# A minibinder for a dienelactone hydrolase domain

The target was a dienelactone hydrolase domain-containing protein from the Terrabacteria group.

Target sequence: MQHTAKVAVMGYCMGGALTVLAAVHVSELDAAVCWYGVPPEAAGDTSTIAIPFQGHFALNDAFFPIDQADALEAKLEAGNVTYECYRYEAQHAFGNENNDIYDPVATQQAWERSLAFLSTHLLANPTANP

Starting binder sequence: QKLAKFFIFKFIQNGISIEEKVDVNSPEFQEVLKKVSPKVRKILLKLKKLFDKYGPDAEEAFIEIIEEV

Predicted starting complex, target first:
Amino acid sequence: MQHTAKVAVMGYCMGGALTVLAAVHVSELDAAVCWYGVPPEAAGDTSTIAIPFQGHFALNDAFFPIDQADALEAKLEAGNVTYECYRYEAQHAFGNENNDIYDPVATQQAWERSLAFLSTHLLANPTANP
Amino acid sequence: QKLAKFFIFKFIQNGISIEEKVDVNSPEFQEVLKKVSPKVRKILLKLKKLFDKYGPDAEEAFIEIIEEV
Repeated sequence: MQHTAKVAVMGYCMGGALTVLAAVHVSELDAAVCWYGVPPEAAGDTSTIAIPFQGHFALNDAFFPIDQADALEAKLEAGNVTYECYRYEAQHAFGNENNDIYDPVATQQAWERSLAFLSTHLLANPTANP
Repeated sequence: QKLAKFFIFKFIQNGISIEEKVDVNSPEFQEVLKKVSPKVRKILLKLKKLFDKYGPDAEEAFIEIIEEV
């Protein structure tokens, strides 16, 4: 009757890495938002991602060094993936409010970008561009 | 002997209950699967397979599943 509702996954740290893998392997997914996680390259070819992808990465990340995000973005470019990647002057898990690492400014920016991205790609009846 | 792997759900739309921490190999996860849409169910099952294959033992994956209404 109605077409299937759109579904997105948003994940953080290890959940972020899992979200990237989901964007590669889970064809039912309509959009993905990743916060400061990057999976091993052997686990999936991110150049094959066929859904909108948004990434939020920490420049000073000791668990997922920023070079991993750089390599991921290069794969997204090579695959002509619809994507946005943002980098923050912050440390790993900057969005975890229960930790001294928490960065409220970076978190607010990443959250606003996440909401805007999800709103754009999950609307049930998006307005066609003229 | 493998330790449990967990999803930590924050929000799922369309009327399902959210556990803060759900062992993906538990009856609680099976109850979540019964309550979600067929599409979300397929996504969760595939996420579980990816987590089982690539995730470290005793790891927690913090994810949010957002379903458009």

All structures and binding outcomes described here were predicted by computation, and none was measured.

## The second helix and its neighboring strand

Step 1 made the binder replacements K46R, L47F and L50K, which together were predicted to destabilize the complex greatly. R46 kept the salt bridge to the target's E28, and F47 leaned against the target's L18 and A22. L50 had covered the target's L21, A22 and H25, but K50 reached only H25. A charge beside this nonpolar patch may have been costly, as may the bulk of F47. The starting design remained the parent, the best design so far on which each step was built.

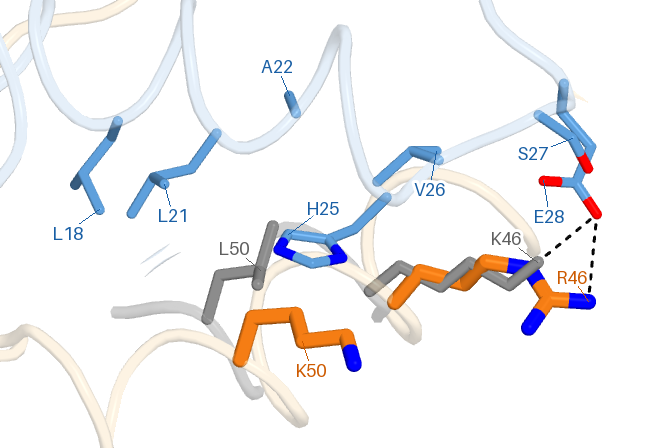
K46R and L50K near the target's L21, A22, H25, V26 and E28, with old side chains in gray, new ones in orange and target residues in blue. In every panel, a dashed line is a polar contact in that particular model; the text goes by what most predictions agree on, which may be fewer bonds.

In step 2, Y54W, F62M and I63N were predicted to destabilize the complex and were discarded. W54 met the target's L21 and A43 as the tyrosine had, but the binder sat differently. Position 62 lost its backbone hydrogen bond to the target's Y12, and polar N63 left the target's V9 and G15. Disrupted pairing between binder and target strands was a plausible cause.

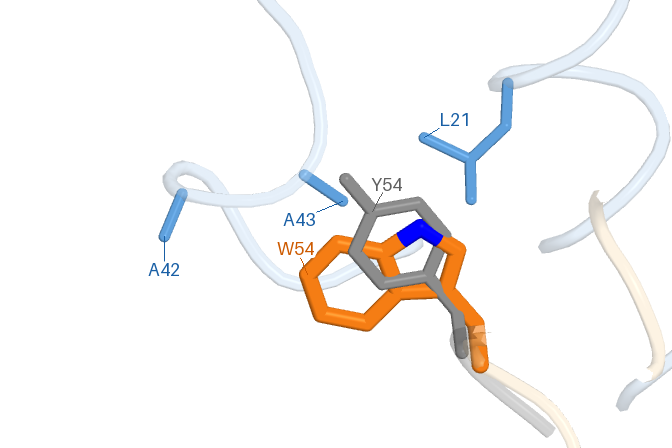
Y54W beside the target's L21, A42 and A43.

Step 3, I43V alone, left predicted stability about the same, so the parent stayed. The shorter side chain still touched the target's E28 and L29 but no longer V7 or V26. That extra reach apparently mattered little.

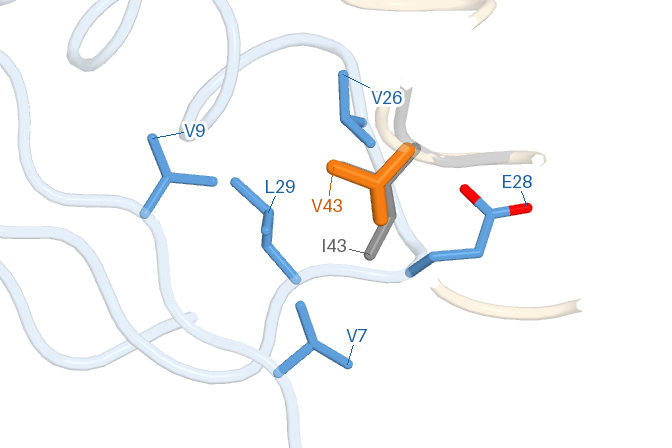
I43V among the target's V7, V26, E28 and L29.

## The paired strand and nearby positions

Step 4 combined F62L, I66Q and E68W, with no clear change in predicted stability, and was not kept. All three positions retained their backbone hydrogen bonds, to the target's Y12, A8 and K6 respectively. Q66 gave up nonpolar contact with the target's M10, L118 and L122, while L62 settled against Y12 and W68 lay along S119, L122 and L123. Gains and losses may have balanced.

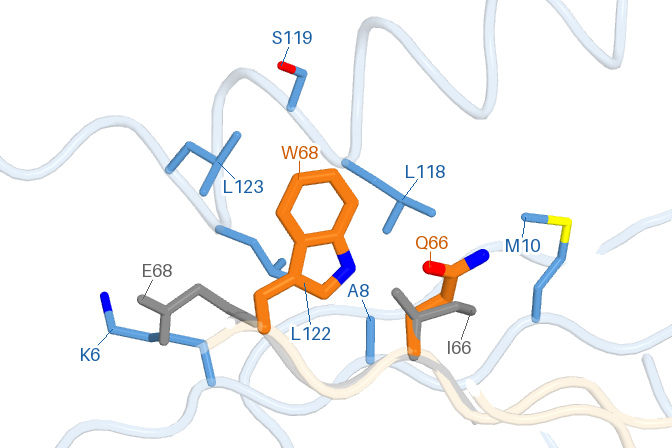
E68W and I66Q near the target's K6, A8, M10, L122 and L123.

The replacements of step 5, I63F, I66L and E67D, were predicted to destabilize the complex and were dropped. F63 traded the target's G15 for L18, L66 lost M10 and L122, and the shorter D67 only grazed A5 and K6. The binder's E64 also lost its side-chain hydrogen bond to the target's Y12. The strand seemed to fit less closely, though no single replacement could be blamed.

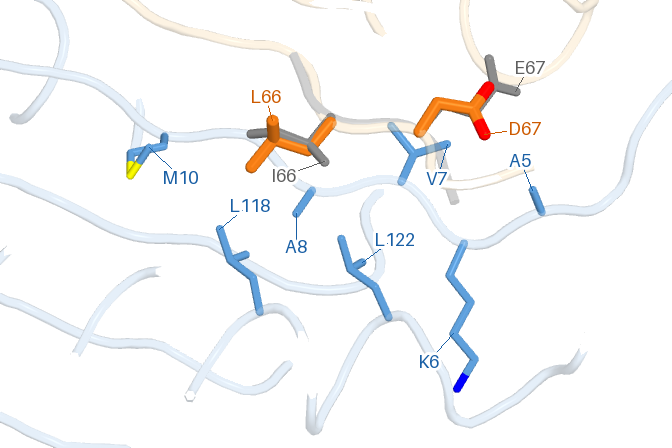
I66L and E67D beside the target's A5, K6, V7, M10 and L118.

Step 6 tried L50P, E59D and E68V, which were predicted neither to stabilize nor to destabilize the complex appreciably. P50 retained only the target's H25, D59 lost M14, and V68 kept its backbone bond to K6 while touching L122 and L123. Proline usually strains a helix, but the binder's L47 now met the target's A22 and V26, perhaps compensating. The parent was unchanged.

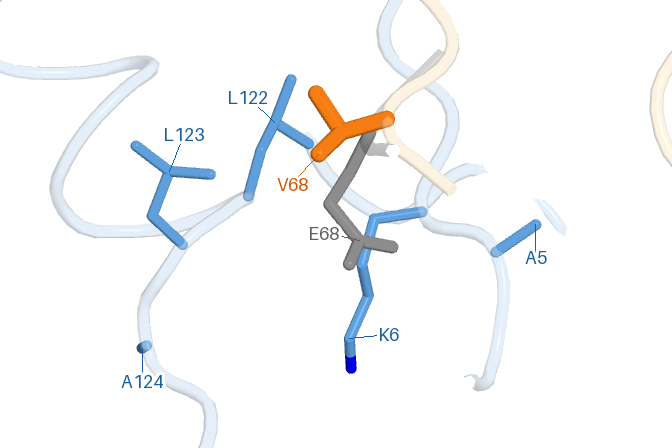
E68V near the target's K6, L122, L123 and A124.

## The margins of the interface

In step 7, K39M and A61R were predicted to destabilize the complex severely, and neither was kept. K39 had formed a salt bridge with the target's D30 and a hydrogen bond to the backbone of A5. Methionine could make neither and moved toward the target's H3 and E28. R61 found no lasting partner where alanine had skimmed the target's G15 and L18, and the binder slipped from its position. Either the lost polar anchor or a long, charged residue at a nonpolar site could have been responsible.

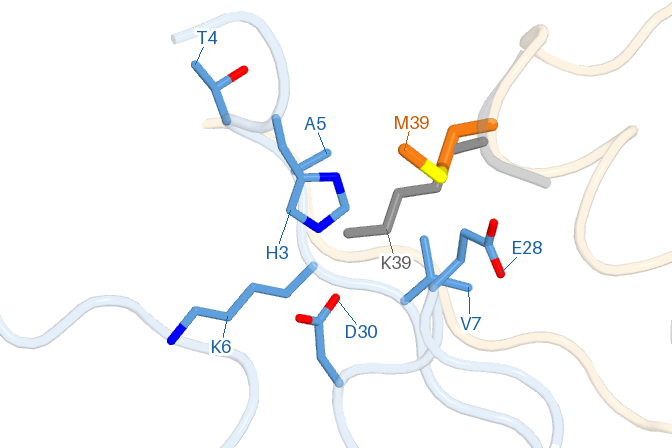
K39M near the target's H3, A5, E28 and D30.

Step 8 introduced K46L, P56H and I66S, a set predicted to destabilize the complex and likewise rejected. L46 still touched the target's V26 but could not form the salt bridge to E28, and H56 lost M14. S66 lost both the backbone bond to the target's A8 and the nonpolar contacts around it, as the binder moved. Since Q66 had been tolerated with that bond intact, the lost pairing may have mattered more than polarity.

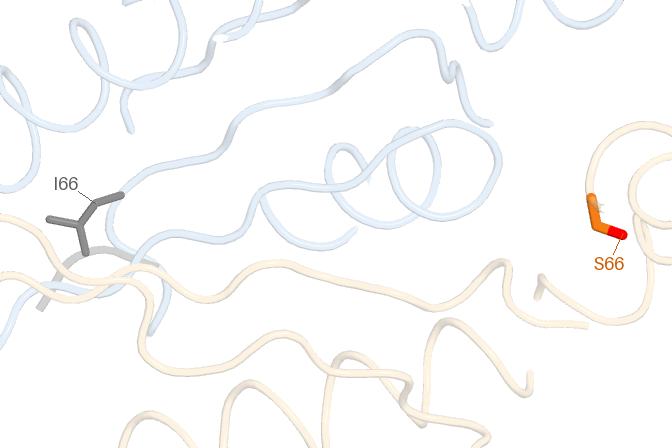
I66S, with the old binder laid onto the new pose and no target residue close enough to be drawn.

With P27K and E64D in step 9, predicted stability hardly moved, and the parent stood. Binder position 27 had no lasting target contact in either form. D64 lost side-chain contact with the target's M10 but preserved the backbone bond to it and the hydrogen bond to Y12, so the shorter acid seemed adequate.

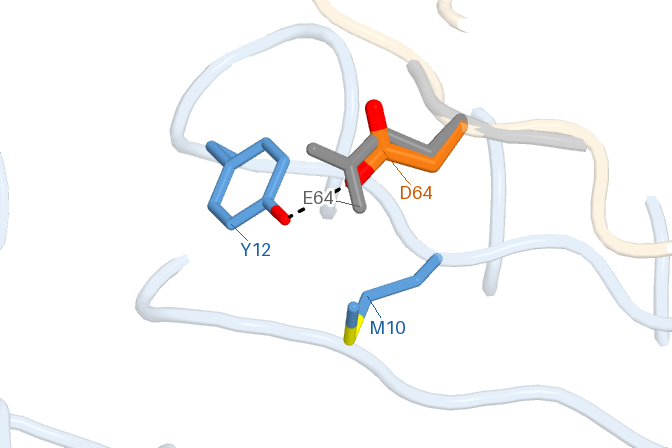
E64D beside the target's M10 and Y12.

## Along the third strand

Step 10 made E68V on its own. It was predicted to stabilize the complex, and this design became the parent. Valine kept the backbone pairing with the target's K6 and the contacts with L122 and L123, while giving up glutamate's other hydrogen bonds, to the backbones of K6 and A124. A nonpolar, strand-favoring residue probably suited these leucines better than a charged one. In hindsight, L50P and E59D together appeared to have masked this benefit in step 6.

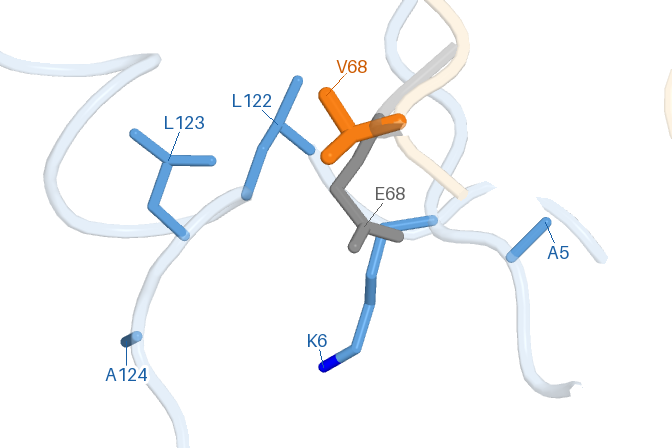
E68V beside the target's K6, L122, L123 and A124.

F62D, in step 11, was predicted to leave the complex about as stable as before and was not adopted. Like phenylalanine, aspartate lay against the target's Y12 and bonded to its backbone. Tolerance of such different side chains suggested that this position contributed mainly through its backbone.

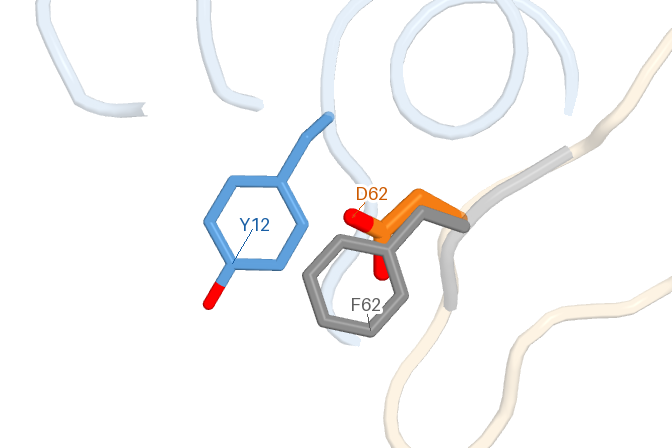
F62D beside the target's Y12.

Step 12 paired A58V with A61V and brought no clear change in predicted stability, so the parent was retained. Both valines reached the target's M14, and V61 also touched G15. Meanwhile the binder's P56 lost M14 and its F7 lost the target's L18, so the new contacts may simply have substituted for old ones.

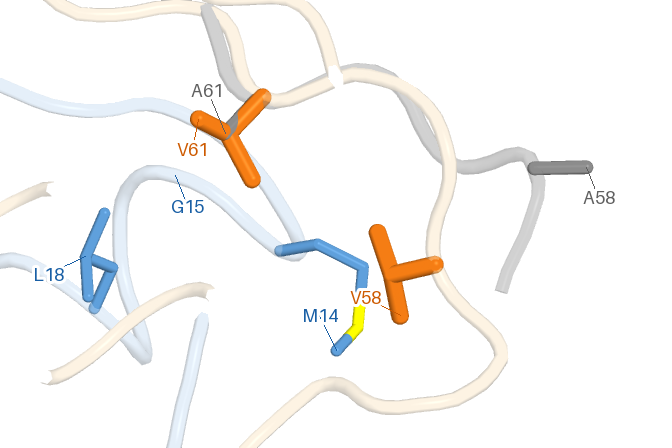
A61V and A58V near the target's M14, G15 and L18.

In step 13, the single replacement I65L was predicted to destabilize the complex and was set aside. Isoleucine had rested on the target's V9, whereas leucine turned to V7. Despite some gains elsewhere, the binder's V40 lost V7, and its F7 and L47 lost the target's L18. Isoleucine branches close to the backbone and favors strands, which may explain why its isomer fitted less well.

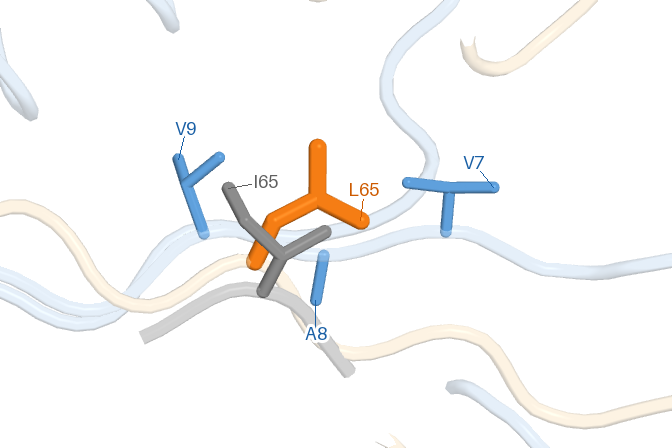
I65L beside the target's V7, A8 and V9.

## Around the target's M14, L18 and L21

Step 14 brought together F51I, A61W and I63K, which were predicted to destabilize the complex sharply. I51 scarcely reached the target's L18, W61 met P40, and K63 lost G15, with the binder in a different orientation. A large ring and a charge were probably hard to accommodate where alanine and isoleucine had sat near the target's glycine. The parent stayed.

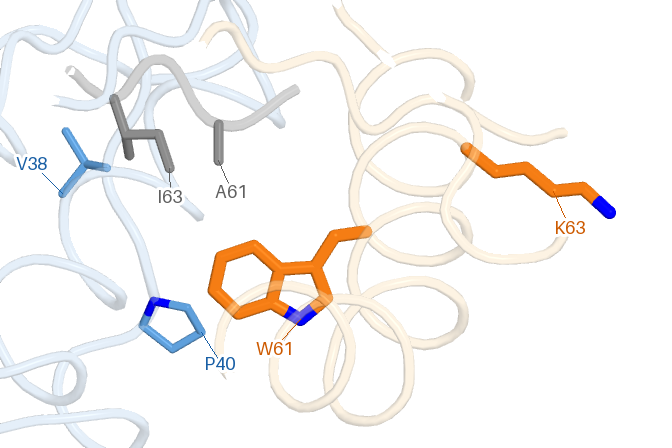
I63K and A61W near the target's V38 and P40, with the old binder laid onto the new pose.

For step 15, L50A, E59D and E60R were predicted to destabilize the complex, and none was carried forward. A50 kept the target's H25 but lost L21, D59 lost M14, and position 60 only brushed M14 before and after. Reduced nonpolar coverage was a possible cause, and would also fit the masked benefit in step 6, which shared E59D and the loss of L50.

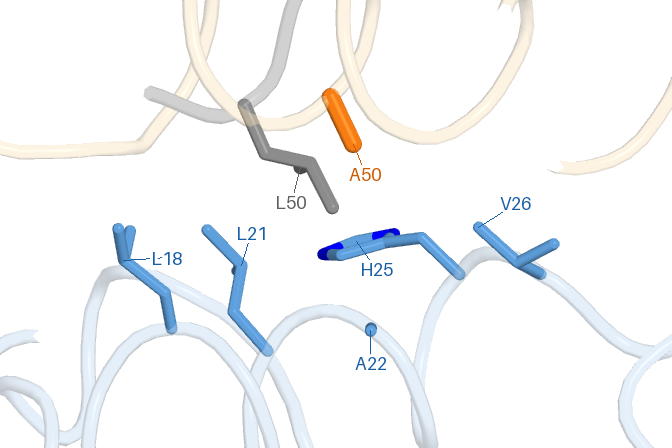
L50A near the target's L21, A22 and H25.

Step 16 combined G55F, A58V and A61V. These were predicted to stabilize the complex and gave the new parent. Glycine had made no lasting contact, but F55 spread across the target's M14, A17, L18 and L21, while the valines behaved as in step 12. Because the valines alone had been neutral on the same parent, G55F accounted for the gain in their presence, probably by burying this hydrophobic surface.

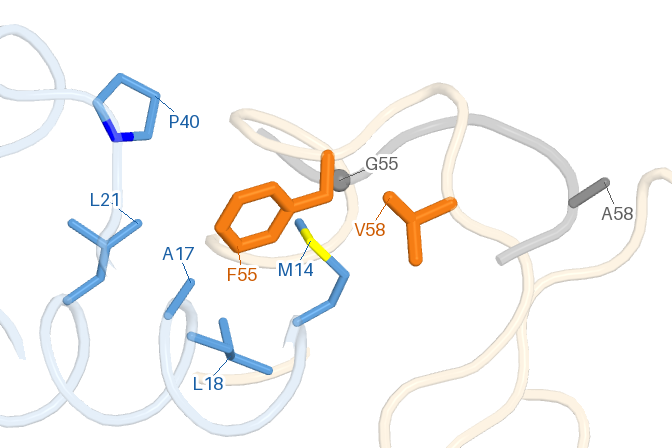
G55F and A58V near the target's M14, A17, L18 and L21.

## The binder's N-terminal region and the central contacts

In step 17, A4P, F9L and I63L were predicted to stabilize the complex further, and all were carried forward. Binder positions 4 and 9 had no lasting target contact before or after, and L63 kept the target's G15 while losing V9. The contacts did not explain the gain, which may have arisen within the binder's own fold.

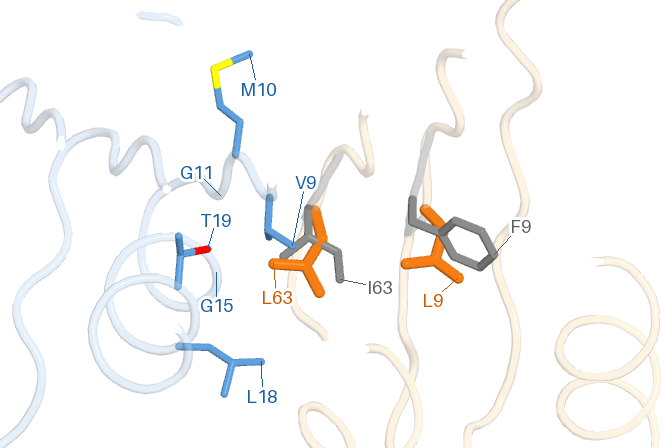
I63L and F9L, with the target's V9, G15 and L18.

Step 18, comprising I43V, L47I and I65Q, was predicted to destabilize the complex, leaving the parent in place. V43 lost the target's V7 and L29, while I47 added V9 and A22 to its contact with L18. Q65 exchanged nonpolar contact with the target's V9 for a hydrogen bond to the backbone of A8. I43V had been neutral on an earlier parent and I65L unfavorable, so the loss of I65 was the likeliest cause, though it was not isolated.

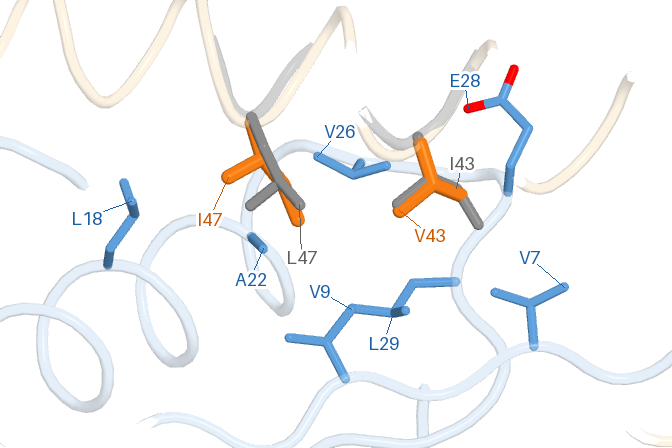
I43V and L47I near the target's V7, V9, L18, A22, V26 and E28.

F7M and I8N, made in step 19, were predicted to stabilize the complex and were kept. F7 had only skimmed the target's L18, and neither M7 nor N8 made lasting contact with the target. The interface offered no evident explanation.

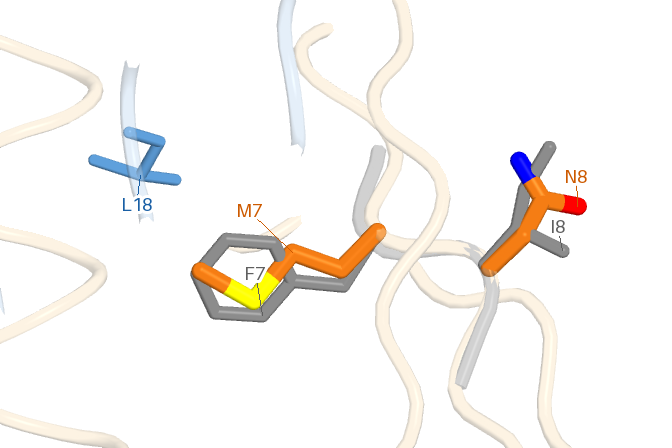
F7M and I8N, with the target's L18.

## What this target wants from a binder

The design from step 19 was the best overall. It carried A4P, F7M, I8N, F9L, G55F, A58V, A61V, I63L and E68V, and was predicted to form a far more stable complex than the starting design, with a confidently modelled interface.

Final binder sequence: QKLPKFMNLKFIQNGISIEEKVDVNSPEFQEVLKKVSPKVRKILLKLKKLFDKYFPDVEEVFLEIIEVV

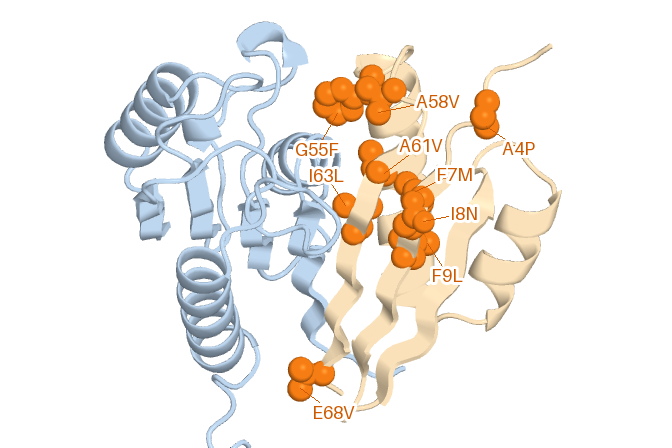
The whole final complex, with the target in pale blue, the binder in pale orange and side chains that differ from the start as orange spheres.

The predictions favored a binder strand paired with the target's own, through backbone bonds from binder positions 62, 64, 66 and 68 to the target's Y12, M10, A8 and K6. Position 62 tolerated varied side chains while that pairing held, and position 64 accepted either acid. Isoleucine was preferred at 65, against the target's V9, and valine improved on glutamate at 68, beside L122.

They also favored nonpolar cover over the target's M14, G15, A17, L18 and L21. The binder's F55 was the clearest contributor, accompanied by L47, L50, F51 and Y54, with aliphatic residues at 61 and 63. At the rim, the best design retained K39 and K46, whose positive charges met the target's D30 and E28.

The predictions disfavored designs that broke the strand pairing, removed those salt bridges, or placed charged or polar side chains at binder positions 50, 61, 63 or 65. Large aromatics at 61 or 63 also appeared only in less stable models. Most of these warnings came from combined replacements, so they applied more firmly to the combinations than to any one residue.